The target is 3-hydroxybutyryl-CoA dehydrogenase from Geobacillus, possibly a single domain of it.

Target sequence: MAETIAVIGAGVMGSGIAQTAAMAGKTVHFYDVSETALQNGLASVEKSLRRFVKAGQLSEQEAEAALGRIRPATGSARRSFCASSLKPGI

Starting nanobody, numbered sequentially along the chain: EVQLVESGGGLVQTGDSLRLSCAASGSIAGAEYMAWFRQAPGKQRELVARVYSDDFTYYADFAKVRFTISRDTAKQTVYLQMSSLRPEDTAVYYCAVILNNPLYWGQGTQVTVSS

The two are predicted to dock like this:
Amino acid sequence: MAETIAVIGAGVMGSGIAQTAAMAGKTVHFYDVSETALQNGLASVEKSLRRFVKAGQLSEQEAEAALGRIRPATGSARRSFCASSLKPGI
Amino acid sequence: EVQLVESGGGLVQTGDSLRLSCAASGSIAGAEYMAWFRQAPGKQRELVARVYSDDFTYYADFAKVRFTISRDTAKQTVYLQMSSLRPEDTAVYYCAVILNNPLYWGQGTQVTVSS
């Protein structure tokens, strides 16, 4: 069964964690209180995955599938179904 | 299985607006996101916009000001409102959906913007 995790914070570290987990096949609930931070974080992941595709290390289909596993959400509310899957410091 | 049909393209002039529609023939209730892409002659296909299941939207830089993506889940339809069209927006516009990993594509609708 695919693991689901939550990443709280869409800064540099949070965006990297979200990307790595999504590439490993995990569903990632990607939270920040700031919509701008979420937009910037998603743009960062897309640019990174595009570099992998250009280098031949990832197919375009695999990159889009990873992006689809990242589920952005804005606001301060926690999702109860993800509480036991949260990783410290993310 | 999902089939996507785009409509609303055509020939317009610089500065005009167009609204593209993408109707799904199957259920898209479980879709991770729905998106519009475009491909100009001789160029790679590029993202225009995504809308996620929570209605969060993401736009390419060229689209942020001039284009709006939306969806109507009851009608199983996604829309792209395009305004202030320019000749460089000339492309085939494709609707796309990610549903349990497979990326489904529509046939595309041609948008041509004359100067």
């Amino acid at each position: 069964m695919a693991e689901t995790i939550a990443v709280i914070g869409a800064g540099v570290m949070g965006s990297g964690i979200a990307q790595t987990a999504a590439m490993a096949g995990k569903t990632v609930h990607f939270y920040d209180v700031s919509e701008t931070a979420l937009q910037n974080g998603l743009a960062s992941v897309e640019k990174s995955l595009r570099r992998f595709v250009k280098a031949g290390q990832l197919s375009e289909q695999e990159a889009e599938a990873a992006l689809g596993r990242i589920r952005p959400a804005t606001g301060s509310a926690r999702r109860s179904f993800c509480a036991s899957s949260l990783k410290p410091g993310i | 299985e999902v089939q996507l049909v785009e409509s609303g393209g055509g020939l317009v002039q610089t500065g005009d607006s167009l609204r593209l529609s993408c109707a799904a023939s199957g259920s898209i209730a479980g879709a991770e996101y729905m998106a519009w892409f475009r491909q100009a002659p001789g160029k790679q296909r590029e993202l225009v916009a995504r809308v996620y299941s929570d209605d969060f939207t993401y736009y390419a830089d060229f689209a942020k000001v001039r284009f709006t993506i939306s969806r109507d889940t009851a009608k199983q339809t996604v829309y792209l409102q395009m305004s202030s069209l320019r000749p460089e927006d000339t492309a085939v516009y494709y609707c796309a959906v990610i549903l349990n990993n497979p990326l489904y594509w529509g046939q595309g609708t041609q948008v041509t913007v004359s100067s």

All structures and binding effects described here were predicted by computation, not measured in a laboratory.

The first candidate, R50L/D54G in the nanobody's CDR2, was predicted to bind far worse. R50 had formed salt bridges with the target's E46 and E64, which leucine cannot do, whereas D54 had only grazed target P72. The lost charge was the likelier cause, although the swaps came together and the model found no reliable pose.

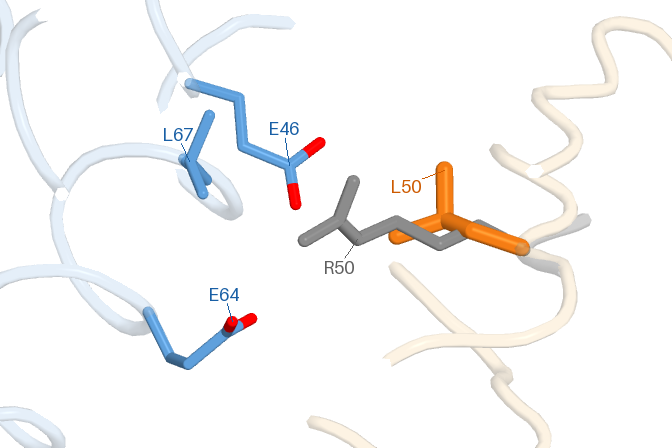
R50L laid onto the earlier pose near target E46, E64 and L67, with the old side chain gray, the new one orange and target residues blue. Throughout, dashed lines are the polar contacts of just the one model drawn; only those that persist from model to model count as bonds in the text.

Y33F/Y52M also made the modelled interface deteriorate sharply. In CDR1, phenylalanine lacked the hydroxyl with which Y33 had hydrogen-bonded to target E64. In CDR2, flexible methionine replaced a ring that had rested on target P72. With no trustworthy pose, either loss could have been responsible.

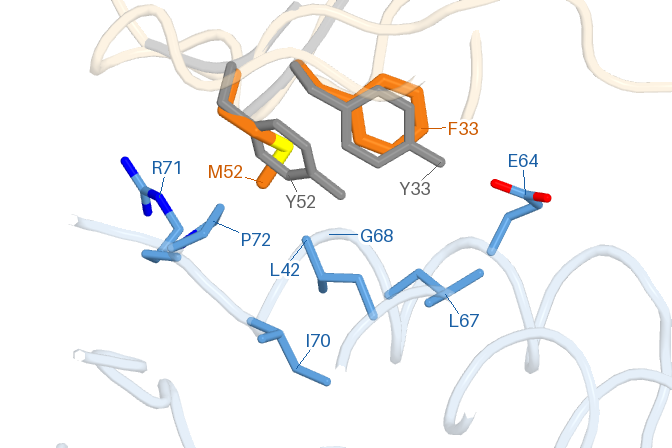
Y33F/Y52M laid onto the earlier pose near target E64, G68 and P72.

S53I/T57I/Y58R, all in CDR2, was predicted to strengthen binding and became the running best. I53 packed against target R71, where serine had made no stable contact, and I57 preserved a backbone hydrogen bond to target Q39. R58 kept the tyrosine's packing on target L42 and A43 while adding a salt bridge to E46. Arginine plausibly suited this spot because its hydrocarbon stem can cover nonpolar residues while its tip reaches an acid.

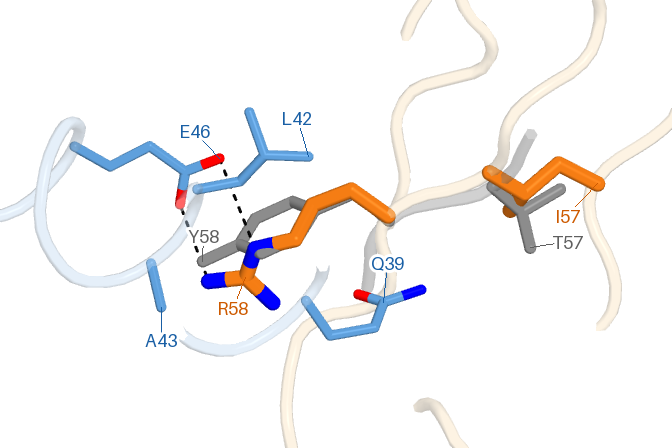
Y58R and T57I beside target Q39, L42, A43 and E46.

With E32R/N101S the modelled interface improved, and both swaps were carried into the running best. In CDR3, S101 exchanged the asparagine's hydrogen bond to target R69 for a backbone hydrogen bond to target Q61. In CDR1, R32 packed on target G68 as glutamate had, but brought a like charge close to target R71. The contacts did not explain why this was tolerated, and neither swap was tested alone.

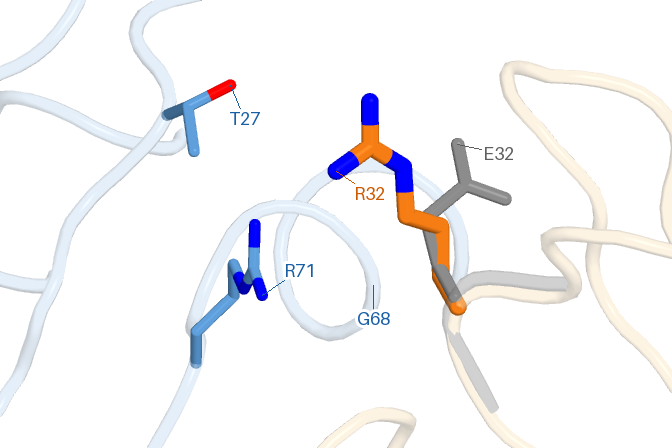
E32R near target T27, G68 and R71.

Predicted binding was much weaker for D54K/I98V/P102N. In the running best, D54 formed a salt bridge with target R71; lysine reversed the charge and found no stable partner. In CDR3, the shorter V98 lay on target G68 instead of E64 and A65, and N102 lost the proline's light touch on Q61. The pose shifted, also breaking a salt bridge between the nanobody's framework R45 and target E60.

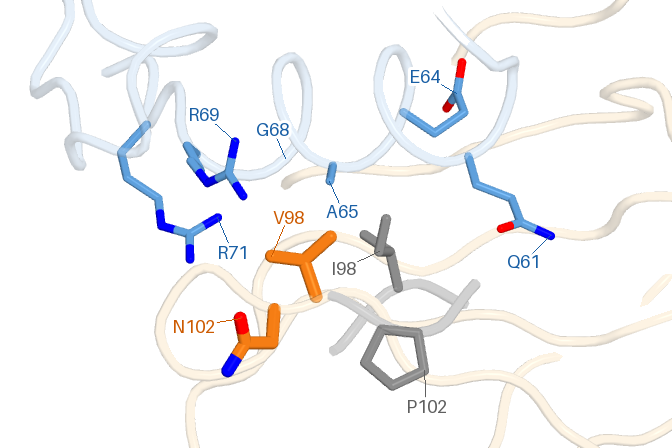
I98V/P102N near target Q61, E64, A65 and G68.

Y52W/L103I was less likely to bind, by the model. W52 retained the packing on target L42 and P72 and added a hydrogen bond to the backbone of I70, while I103 in CDR3 still met target Q61 and E64. However, the nanobody's I53, F56 and I98 lost contact with target R71, T74 and A65, respectively. The larger ring or altered branching may have unsettled the surrounding fit.

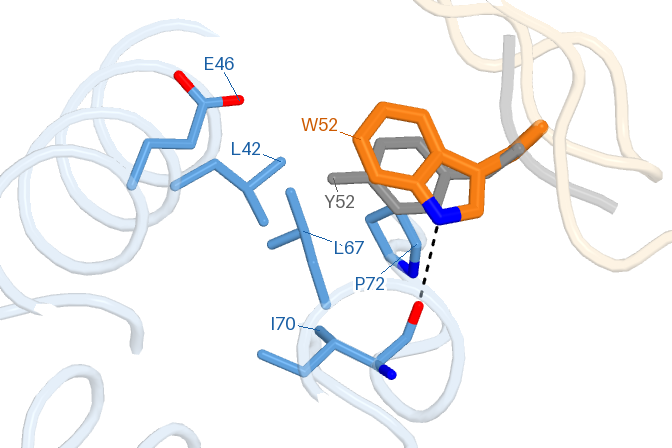
Y52W beside target L42, I70 and P72.

Y33F/S101Q was predicted to weaken binding greatly. F33 packed on target L67 and G68 but could not hydrogen-bond to E64, and Q101 merely brushed target R69, giving up the backbone bond to Q61. CDR2 also lost some packing. This second setback with F33 suggested that the hydroxyl mattered, though another swap had accompanied it each time.

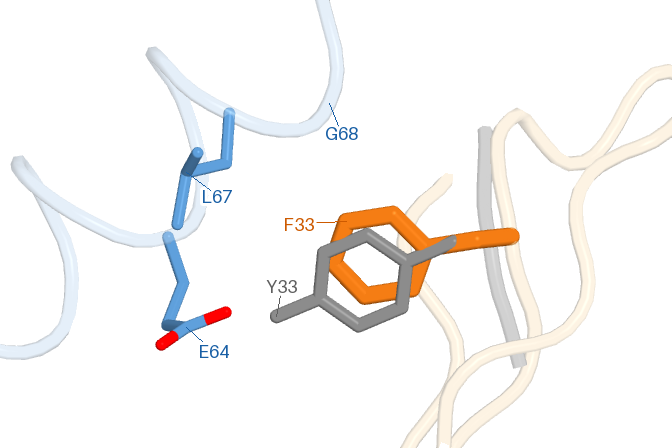
Y33F beside target E64, L67 and G68.

The modelled interface deteriorated with Y52W/D54N/L103I. Neutral N54 traded the salt bridge with target R71 for a hydrogen bond to the backbone of P72. W52 again bonded to the backbone of target I70 but no longer packed on L42, and I103 kept the leucine's partners. As with Y52W/L103I, new backbone bonds apparently failed to offset lost packing by the nanobody's I53, F56 and I98.

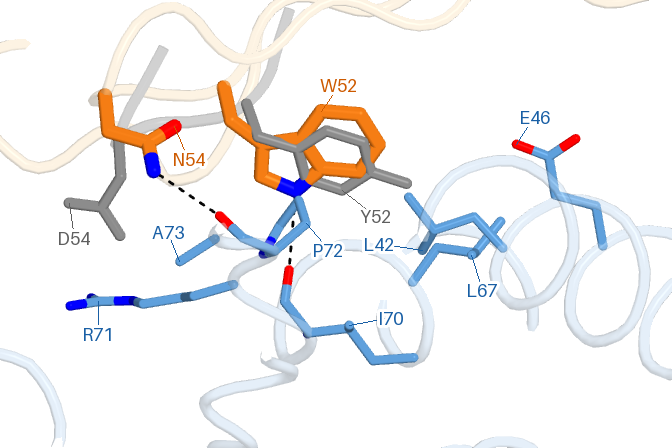
Y52W/D54N near target L42, I70, R71 and P72.

D54F/F56K/S101K was far less likely to bind, by the model, and yielded no dependable pose. F56 in CDR2 had nestled among target E35, L38, Q39, L42, P72 and T74, where a lysine charge would probably sit poorly against the nonpolar side chains. The candidate also removed the acid paired with target R71 and replaced the serine bonded to Q61.

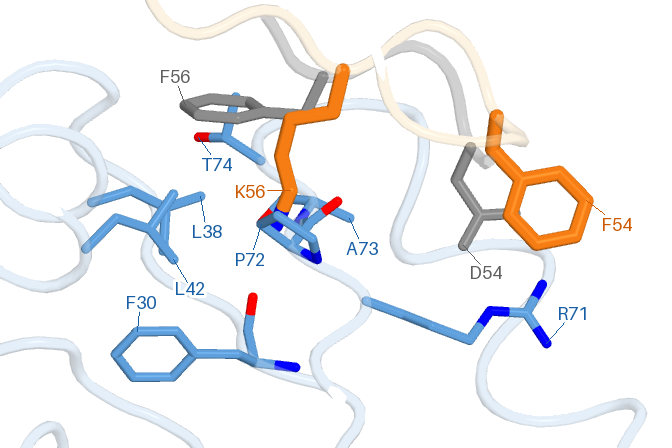
F56K/D54F laid onto the earlier pose near target L38, L42, R71 and P72.

For I53G/R58Q/I98G, predicted binding was far weaker. The glycines stripped away side chains that had packed on target R71, E64 and A65, and glutamine lacked the charge to pair with target E46. The nanobody adopted a different pose in which all three new residues only skimmed the target, suggesting that too many supports had gone at once.

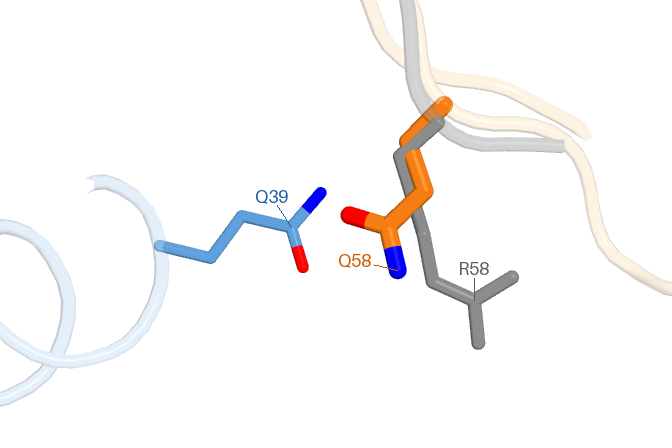
R58Q near target Q39, with the old binder laid onto the new pose.

R32N/F56D/P102V was predicted to bind much worse, with no convincing pose. Aspartate put a small, charged group where F56 had covered target L38, L42 and P72, close to the acidic E35. That seemed the most disruptive swap, since the nanobody's R32 had packed only on target G68 and its P102 had hardly reached Q61.

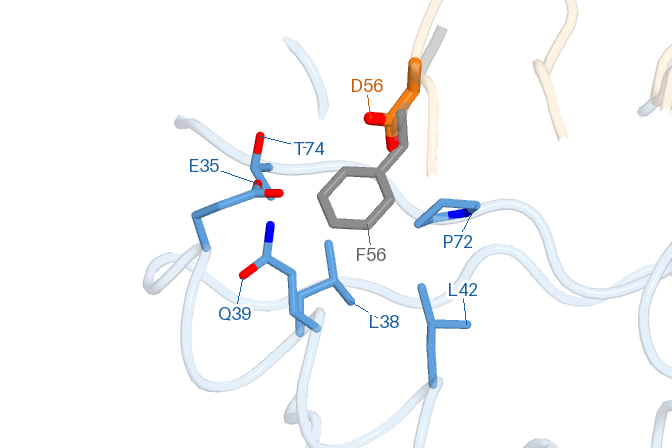
F56D among target E35, L38, L42 and P72.

R58Y/S101N/L103I brought a large deterioration in the modelled interface. The restored Y58 packed on target L42, A43 and E46 but formed no salt bridge. N101 only grazed target A65 and R69, losing the bond to Q61, while I103 retained the leucine's contacts. Undoing two accepted swaps thus removed polar links in both CDR2 and CDR3, a plausible cost, although I103 may have contributed.

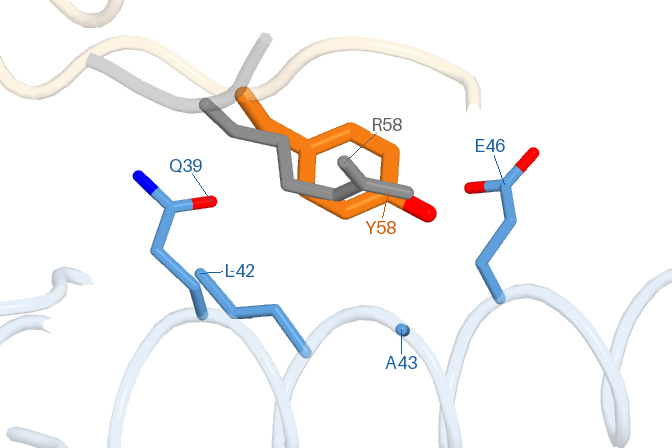
R58Y beside target L42, A43 and E46.

I53L/S101G/P102T was predicted to weaken binding. L53 spread across target G68, R69, I70 and R71, but G101 made no lasting contact and T102, like proline, scarcely reached target Q61. The nanobody's F56 and I98 also lost target T74 and A65. Broader contact at position 53 apparently did not make up for these losses.

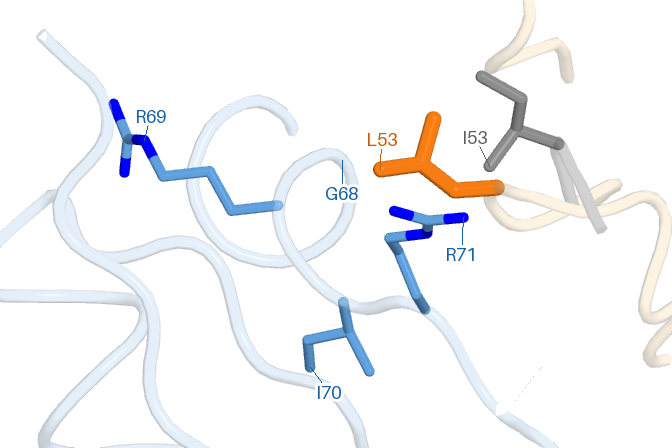
I53L alongside target G68, R69, I70 and R71.

Predicted binding fell steeply with D54S/F56L/L103G, and no pose could be trusted. Serine removed the charge facing target R71, and glycine removed the side chain lying on target Q61 and E64. Leucine kept position 56 hydrophobic but offered less surface than the ring. Its adequacy could not be judged amid the other losses.

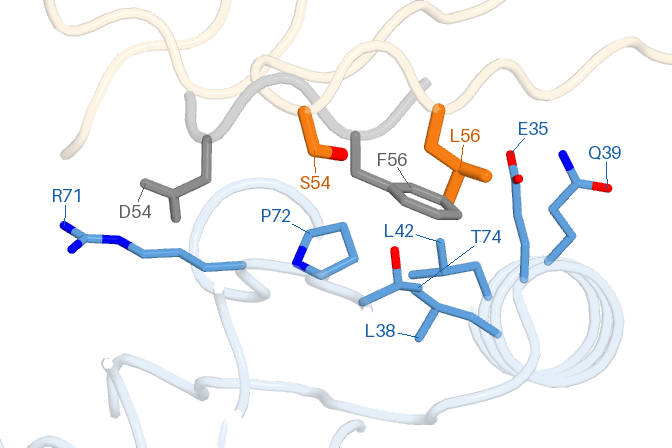
F56L/D54S near target L38, L42, R71 and P72.

Y33R/R58Y was much less likely to bind, by the model. R33 might have paired with target E64, but it only packed on G68, losing the tyrosine's hydrogen bond. Y58 again gave up the salt bridge to target E46. The nanobody's D54 also parted from target R71, and a new salt bridge between framework D61 and target K47 evidently did not compensate.

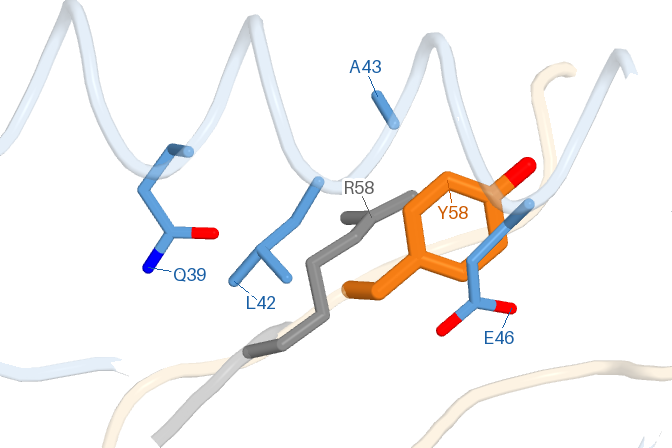
R58Y near target Q39, L42, A43 and E46.

D54N/L103I was predicted to bind far worse. N54 again bonded to the backbone of target P72 instead of pairing with R71, I103 kept its contacts with target Q61 and E64, and the nanobody's Y52 lost target L42. The missing salt bridge was a plausible cause. Yet the same swaps had cost less alongside Y52W, perhaps because tryptophan supplied its own bond to the target's backbone.

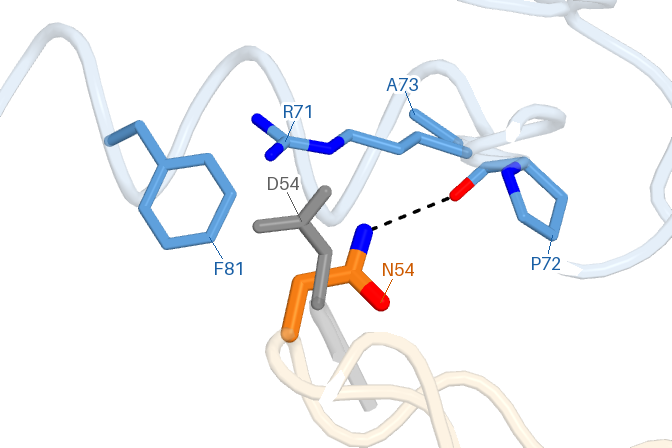
D54N near target R71, P72 and A73.

The best design overall carried E32R/S53I/T57I/Y58R/N101S. It was predicted to bind far better than the starting nanobody, although confidence in its modelled interface was only moderate.

Final sequence: EVQLVESGGGLVQTGDSLRLSCAASGSIAGARYMAWFRQAPGKQRELVARVYIDDFIRYADFAKVRFTISRDTAKQTVYLQMSSLRPEDTAVYYCAVILNSPLYWGQGTQVTVSS

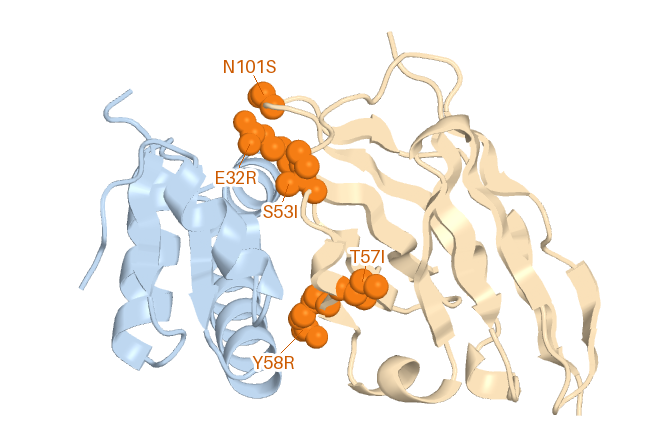
The final complex, with the target pale blue, the binder pale orange and side chains that differ from the start shown as orange spheres.

The predictions favored a binder that met this target's charges while covering its nonpolar patch. CDR2 carried most of the interface: arginines at 50 and 58 for target E46, with R50 also reaching E64, an acid at 54 for target R71, and an aromatic ring at 56 against target L38, L42 and P72. The nanobody's Y52 and I53 added packing, and position 57 bonded through its backbone. Along the target's E60 to G68 helix, the favored binder residues were a hydrogen-bonding tyrosine at 33, aliphatic side chains at 98 and 103, serine at 101 and framework R45.

The predictions disfavored candidates that removed these salt bridges, put a charge at 56, replaced Y33 or S101, or cut packing residues down to glycine. Even the conservative L103I appeared only in candidates that fared worse. Because every candidate combined swaps, these preferences were inferences from recurring patterns, but new contacts generally did not make up for the loss of established ones.